User: The target is a TetR family transcriptional regulator from Parvimonas, possibly just one domain of it. Its largely helical site mixes acidic, basic and greasy side chains. How can a nanobody cover such a surface without stranding charges away from water?

Target: MRNERLPADERKRQIRYCAKDVFIRKGFHNTTMEDVIAESGLSKGGVYRHYKSTTEMMYDLMEDGCDYRYNVVDNFLKEHKDLDKYDIISEIIVEKILADNELLAVYVMFLQEKNYDESLENLYLKLERETLINMRSLLKNMGINFDFIDDRFFSDFINSLILGGEILKAKGNFYKNKENLKDMIKIYFKNLDR

Starting nanobody: QVQLQESGGGLVQAGGSLRLSCAASGSIIEIQAMGWYRQAPGKLRELVAAILGSRLTKYADSVKGRFTISRDNAKNTVYLQMNSLKAEDTAVYYCNADSLPDGKFAEYWGQGTQVTVSS

Structure prediction before any mutation:
């Protein structure tokens, strides 16, 4: 059966979601363009029209993840308008640490791969900045203000916990200690306000 | 350091359209987000629409489907196309921008432009 013709943006999404599945199965380093072509069921030219490398696919998947996180936080804020600001921010961040989804698994691969690829390192810095801006904007719309700074300390701390959750298989232990994690995070934000 | 200049406000009949623009000028390093807020008399300032980071757009529920935000990065200009205007859209519309000079947020506001929707 012939594949249906799709708009270019929808086709790109199809391809990178196939790549996501291959990345999870084989790891990023072991994934080739031919693996993604086979997974997609498209022709070689059909895939190469949209993507020149698996790195470009990872790049777009990380932007998808940033957009996903924005929507998760936006929905949480709509559902919890009556929480105090420290409860809100700690819950949002602990949900990120404890997340168990396929995009988080690819995010962990991305955090490792950026050390070997300048375009991915530049994307990492861009996305960390965008995450800070997005969070500020969402909280500001709720009347919540923090003196956010981009000194990398907090993002490195949280990414260390995300890596530990995946690589050390520590999520179960983190979940059992969820309230301690929230309290640790609240300390950081209370110190920003001083 | 950064100045925001709104234009395009005015009086319009209900069901009509307006296009607001906001140009950022001055000593610009990097504008991370731009958007529009509005404030009617006796009400709190509220978000109308924003472009955050690379291309994520956000709209207030009251304007979804009627308003469209867009950005011309080469001109550091954000636009708000307002269609199917209603009396409740009457407000002063403020341009807003965020940047991160030296890792700290800097927030900028325009002086505002009046939009009045008559029925």

Expert: It has to match both shape and charge. Every structure and binding outcome here is computed, and none comes from measurement. Numbering runs sequentially along each chain, without an antibody scheme, and all substitutions are in the nanobody.

User: The first step is F105L, in CDR3. What does it do?

Expert: Phe105 has no assignable contacts, because the starting design has no reliable pose. The calculation disfavors leucine. The pose remains uncertain, so contacts offer no explanation.

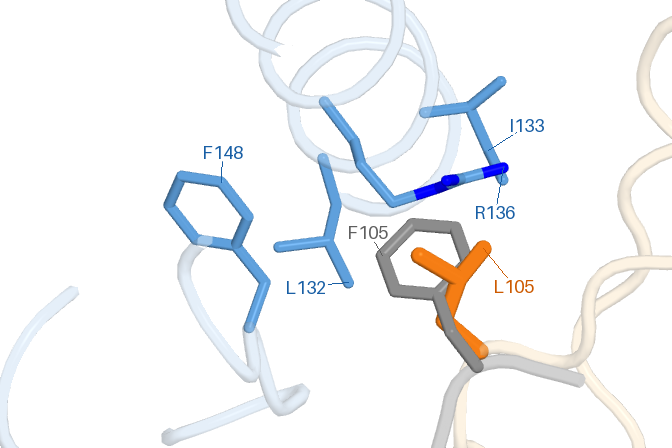
F105L near target Leu132, Ile133, Arg136 and Phe148, with the old side chain gray, the new one orange and target residues blue. Throughout, dashed lines are the polar contacts of just the one model drawn; the text counts only contacts that most of the models share.

User: And F105I, replacing the same phenylalanine?

Expert: This is favored and becomes the working design. A confident pose appears, with Ile105 against target Ile133, Arg136 and Phe148. Since leucine is equally greasy, isoleucine's branching near the backbone may be what suits this patch.

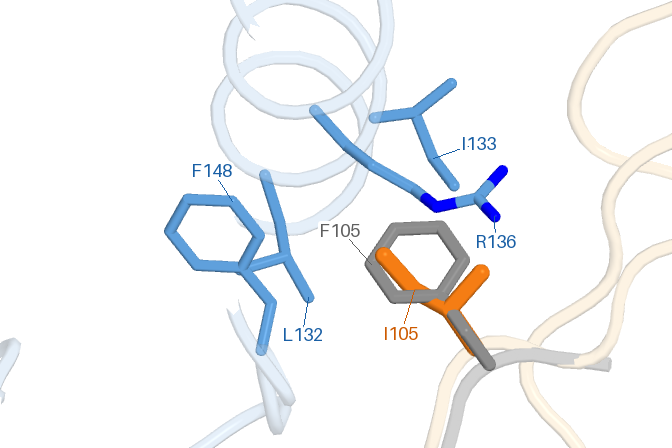
F105I near target Leu132, Ile133, Arg136 and Phe148.

User: What about L56W+I105L?

Expert: Leu56, in CDR2, lies against target Asp67 and Tyr70, while Ile105 holds the patch just described. The pair is strongly disfavored, and the pose becomes unreliable. Losing isoleucine plausibly contributes, but the two effects cannot be separated.

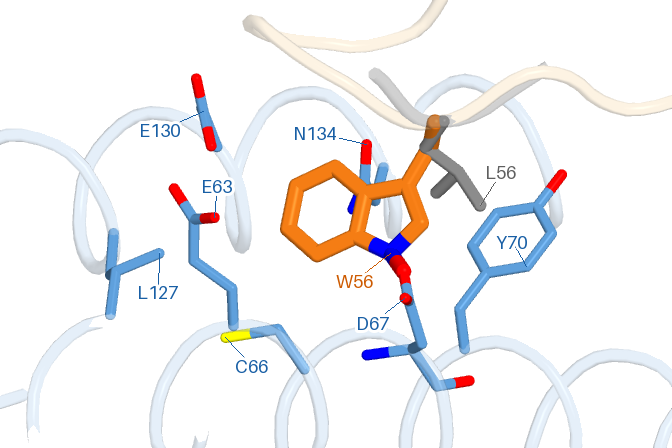
L56W near target Glu63, Asp67, Tyr70 and Asn134.

User: What happens with R55H?

Expert: Arg55, in CDR2, forms salt bridges with target Glu63, Asp67 and Glu130, though it also sits near the positive Lys126. Histidine is disfavored, with no dependable pose. Shorter and mostly neutral, it probably cannot serve that acidic cluster.

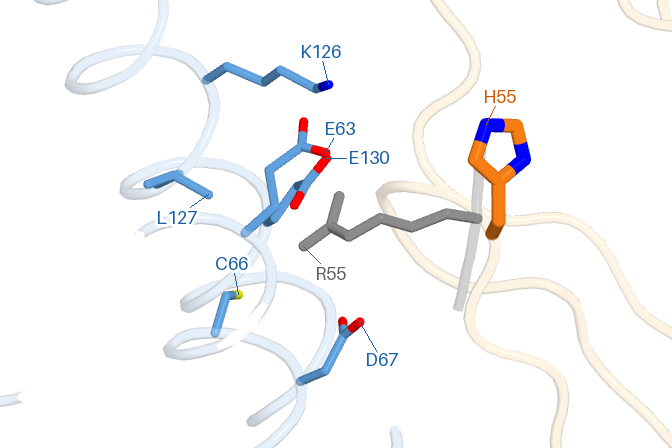
R55H near target Glu63, Asp67, Lys126 and Glu130.

User: How does L100D fare?

Expert: Leu100, in CDR3, nestles against target Arg129, Leu132 and Ile133. The calculation strongly disfavors aspartate and no longer places the nanobody confidently. Despite the nearby arginine, this spot seems to need hydrocarbon packing.

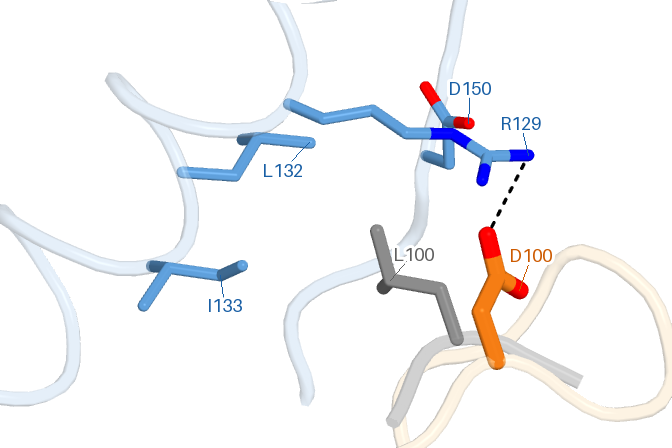
L100D near target Arg129, Leu132, Ile133 and Asp150.

User: And L56V?

Expert: This shortens the side chain touching target Asp67 and Tyr70. It is disfavored, leaving the pose uncertain. Valine may lack the reach to cover the tyrosine ring.

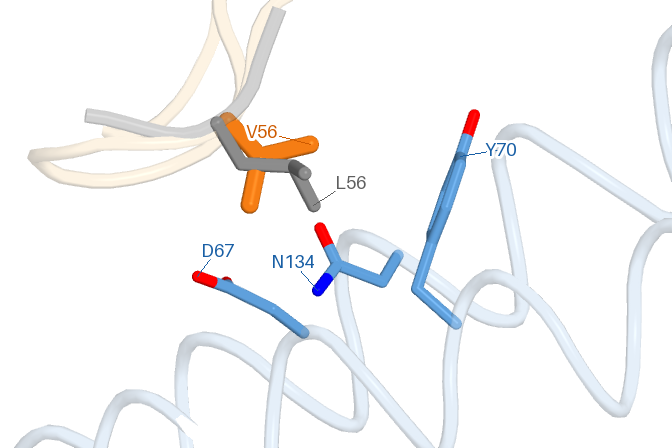
L56V near target Asp67, Tyr70 and Asn134.

User: What does E107D do?

Expert: Glu107, in CDR3, rests on target Arg136 and forms salt bridges with it and Lys140. Aspartate is disfavored by a wide margin, and no reliable pose survives. The charge is unchanged, so the missing methylene probably leaves the carboxylate poorly placed.

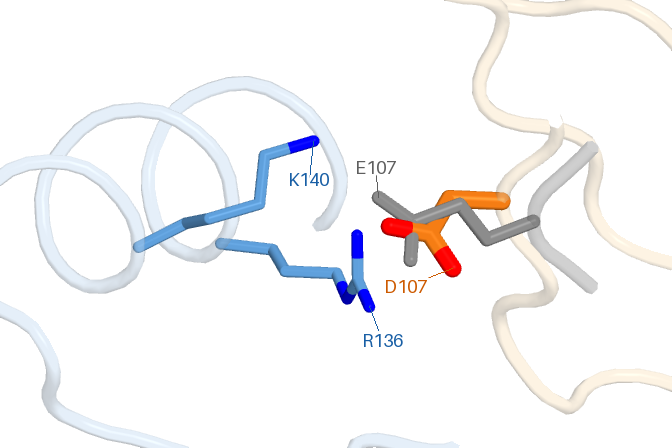
E107D near target Arg136 and Lys140.

User: What about Q32W?

Expert: Gln32, in CDR1, leans on target Ile133. The calculation disfavors tryptophan and settles on no clear pose. A rigid double ring may be too bulky here.

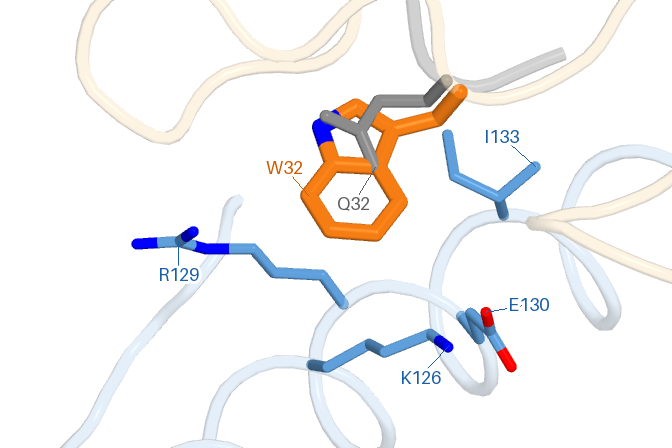
Q32W near target Arg129, Glu130 and Ile133.

User: How does L100E compare?

Expert: It replaces the leucine against target Arg129, Leu132 and Ile133. Glutamate is also strongly disfavored, without a trustworthy pose. Two acids of different length now suggest that burying negative charge here is costly.

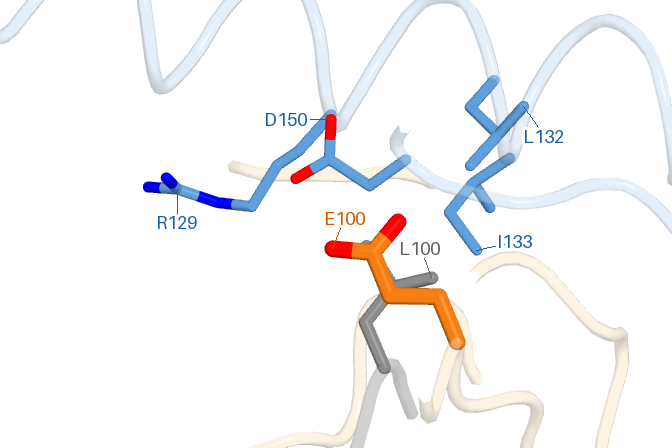
L100E, laid onto the earlier design's pose, near target Arg129, Leu132, Ile133 and Asp150.

User: And N96D?

Expert: Asn96, in CDR3, only grazes target Lys140. Aspartate is disfavored, and the pose is uncertain. An acid beside lysine looks attractive, so that contact does not explain the result.

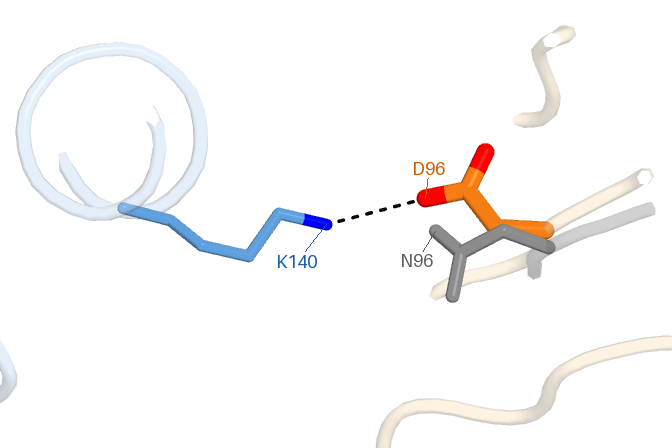
N96D near target Lys140.

User: What comes of I31D+L56W?

Expert: Ile31, in CDR1, makes no consistent target contact, and Leu56 touches target Asp67 and Tyr70. The combination is heavily disfavored. With no confident pose, neither substitution can be singled out.

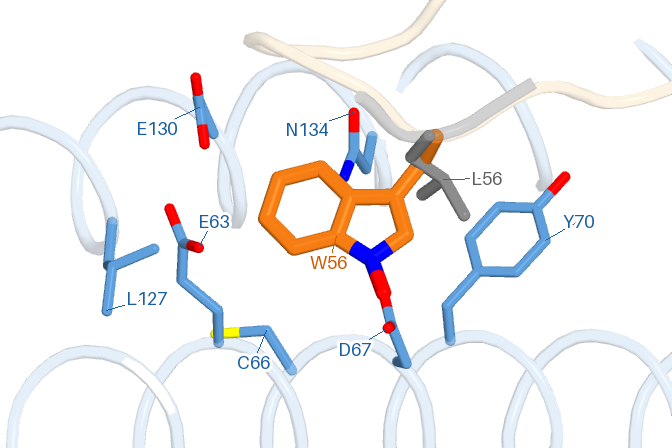
L56W near target Glu63, Asp67, Tyr70 and Asn134.

User: What about D98W?

Expert: Asp98, in CDR3, forms a salt bridge with target Arg136. The calculation strongly disfavors tryptophan, and the pose loses definition. Removing the arginine's partner while adding bulk is the likely cost.

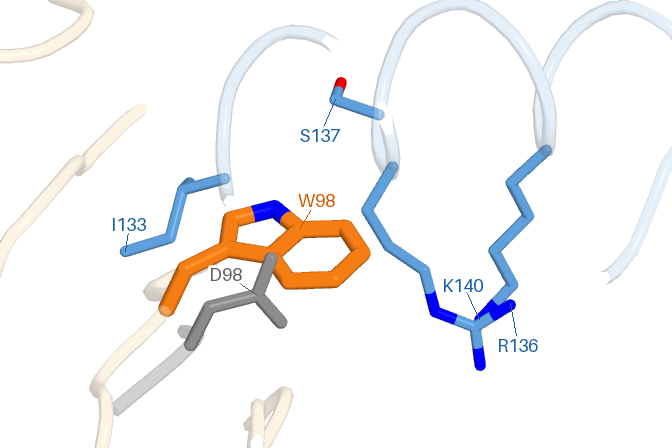
D98W near target Ile133, Arg136, Ser137 and Lys140.

User: And S54L?

Expert: Ser54, in CDR2, just brushes target Lys126. Leucine is disfavored and yields no reliable pose. A greasy group may suit these charged surroundings poorly, though so faint a contact says little.

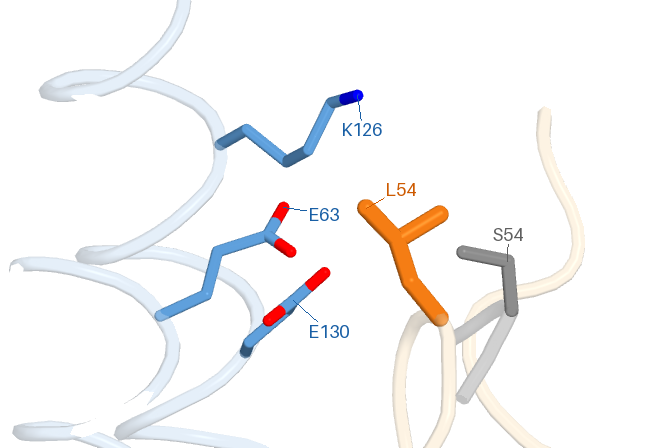
S54L near target Glu63, Lys126 and Glu130.

User: How does D98Y do?

Expert: It replaces the aspartate paired with target Arg136. Tyrosine is disfavored, less severely than tryptophan, and again the pose is uncertain. Apparently neither ring makes up for the charge.

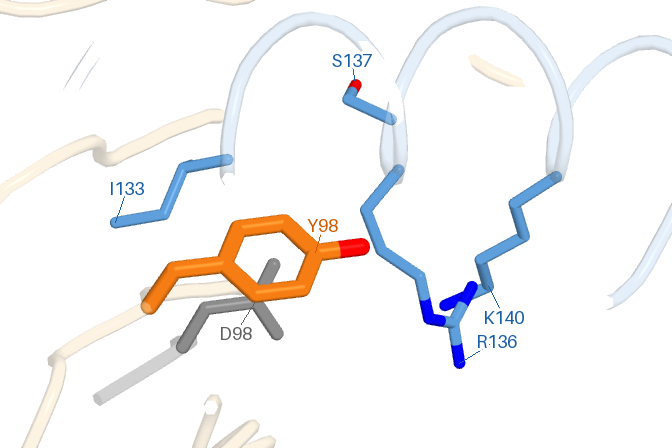
D98Y near target Ile133, Arg136, Ser137 and Lys140.

User: What about L56V+E107K?

Expert: Leu56 touches target Asp67 and Tyr70, and Glu107 pairs with target Arg136 and Lys140. The calculation strongly disfavors the pair, giving no dependable pose. Valine is already disfavored alone, and lysine facing two positive residues probably adds repulsion.

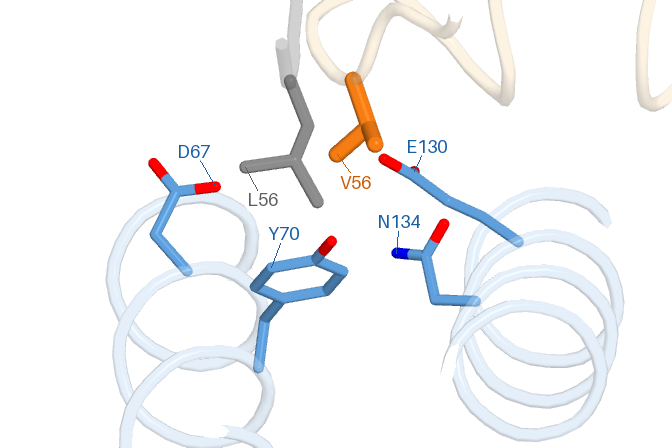
L56V near target Asp67, Tyr70, Glu130 and Asn134.

User: And Q32M+L56W?

Expert: Gln32 touches target Ile133, and Leu56 touches target Asp67 and Tyr70. This pair is favored, and both join the working design. Met32 contacts target Arg129, Glu130 and Ile133. Trp56 keeps leucine's partners, adds target Asn71, Asp74 and Leu138, and hydrogen bonds to Asn71.

Nearby, nanobody Leu52 shifts from target Tyr70 to Leu138. Nanobody Arg55 trades its Glu130 salt bridge for one with Asp64, leaving Lys126 but approaching the equally positive Arg16. Broader packing may explain the gain, but neither substitution is isolated, and both earlier pairs containing Trp56 are disfavored.

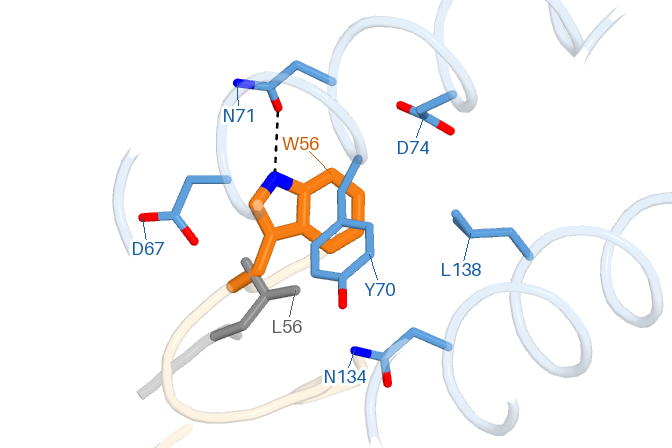
L56W near target Asp67, Tyr70, Asn71, Asp74 and Leu138.

User: What does I31D do on this background?

Expert: Ile31 still has no consistent target contact. The calculation strongly favors aspartate, which is carried forward, although Asp31 only skims target Ile133. Elsewhere, nanobody Asp98 now packs against target Lys140, and Ile105 gains a backbone hydrogen bond with target Phe148. Nanobody Glu30 loses its salt bridge with target Arg129, and Met32 loses contact with Arg129 and Glu130.

The effect is probably indirect, perhaps through loop positioning. Context matters, since Asp31 and Trp56 together are heavily disfavored when position 32 is glutamine.

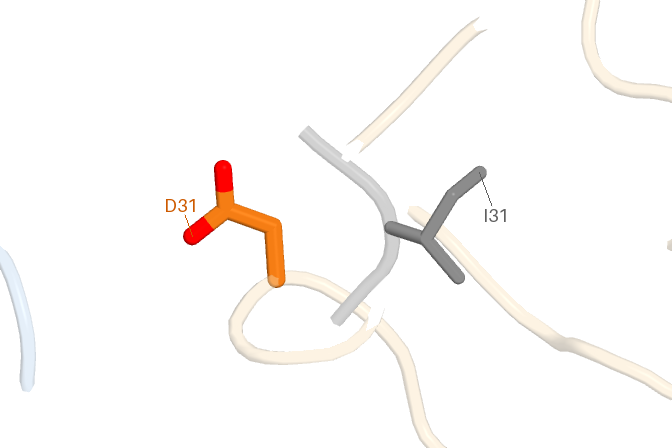
I31D, with no target residue close enough to be drawn.

User: What about L100I+I105V?

Expert: Leu100 lies against target Arg129, Leu132 and Ile133, with a backbone hydrogen bond to Arg129. Ile105 touches target Ile133, Arg136 and Phe148, bonding to the Phe148 backbone. The pair is strongly disfavored, so the working design stands.

Ile100 keeps the packing partners and adds target Asp150, but loses the hydrogen bond. Val105 keeps its bond but loses Ile133. Packing on target Lys140 passes from nanobody Asp98 to Glu107. A looser fit around Ile133 could be responsible, though neither substitution is tested alone.

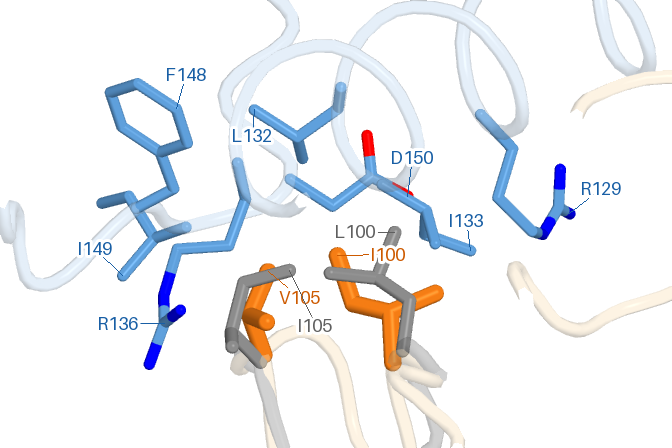
L100I+I105V near target Arg129, Leu132, Ile133, Arg136, Phe148 and Asp150.

User: Which design is best overall?

Expert: The one carrying I31D+Q32M+L56W+F105I. The calculation favors it far above the start and predicts its interface confidently.

Final nanobody: QVQLQESGGGLVQAGGSLRLSCAASGSIIEDMAMGWYRQAPGKLRELVAAILGSRWTKYADSVKGRFTISRDNAKNTVYLQMNSLKAEDTAVYYCNADSLPDGKIAEYWGQGTQVTVSS

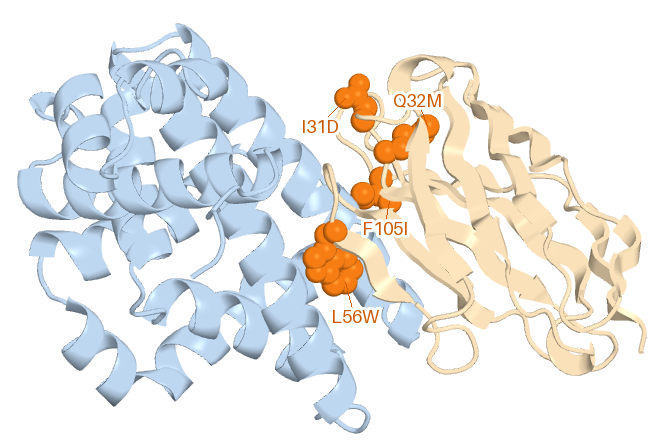
The whole final complex, with the target pale blue, the nanobody pale orange and side chains that differ from the start as orange spheres.

User: So what does this target want from a binder?

Expert: The predictions favor precisely shaped aliphatic side chains in CDR3: Leu100 against target Arg129, Leu132 and Ile133, and Ile105 against Ile133, Arg136 and Phe148. Backbone hydrogen bonds from nanobody Gly103 and Ile105 tie this loop to target Asp150 and Phe148.

They also favor complementary charges. Nanobody Asp98 pairs with target Arg136 and Lys140, while Glu107 and the neutral Asn96 engage Lys140. Nanobody Arg55 meets target Glu63, Asp64 and Asp67, and Lys58 meets Asp74. Trp56 covers the stretch around target Tyr70 but is favored only alongside Met32, and Asp31 helps in that setting with almost no contact.

The predictions argue against acids at nanobody positions 96 and 100, aromatic rings at 98, tryptophan at 32, leucine at 54 or 105, histidine at 55, and shorter side chains at 56 or 107.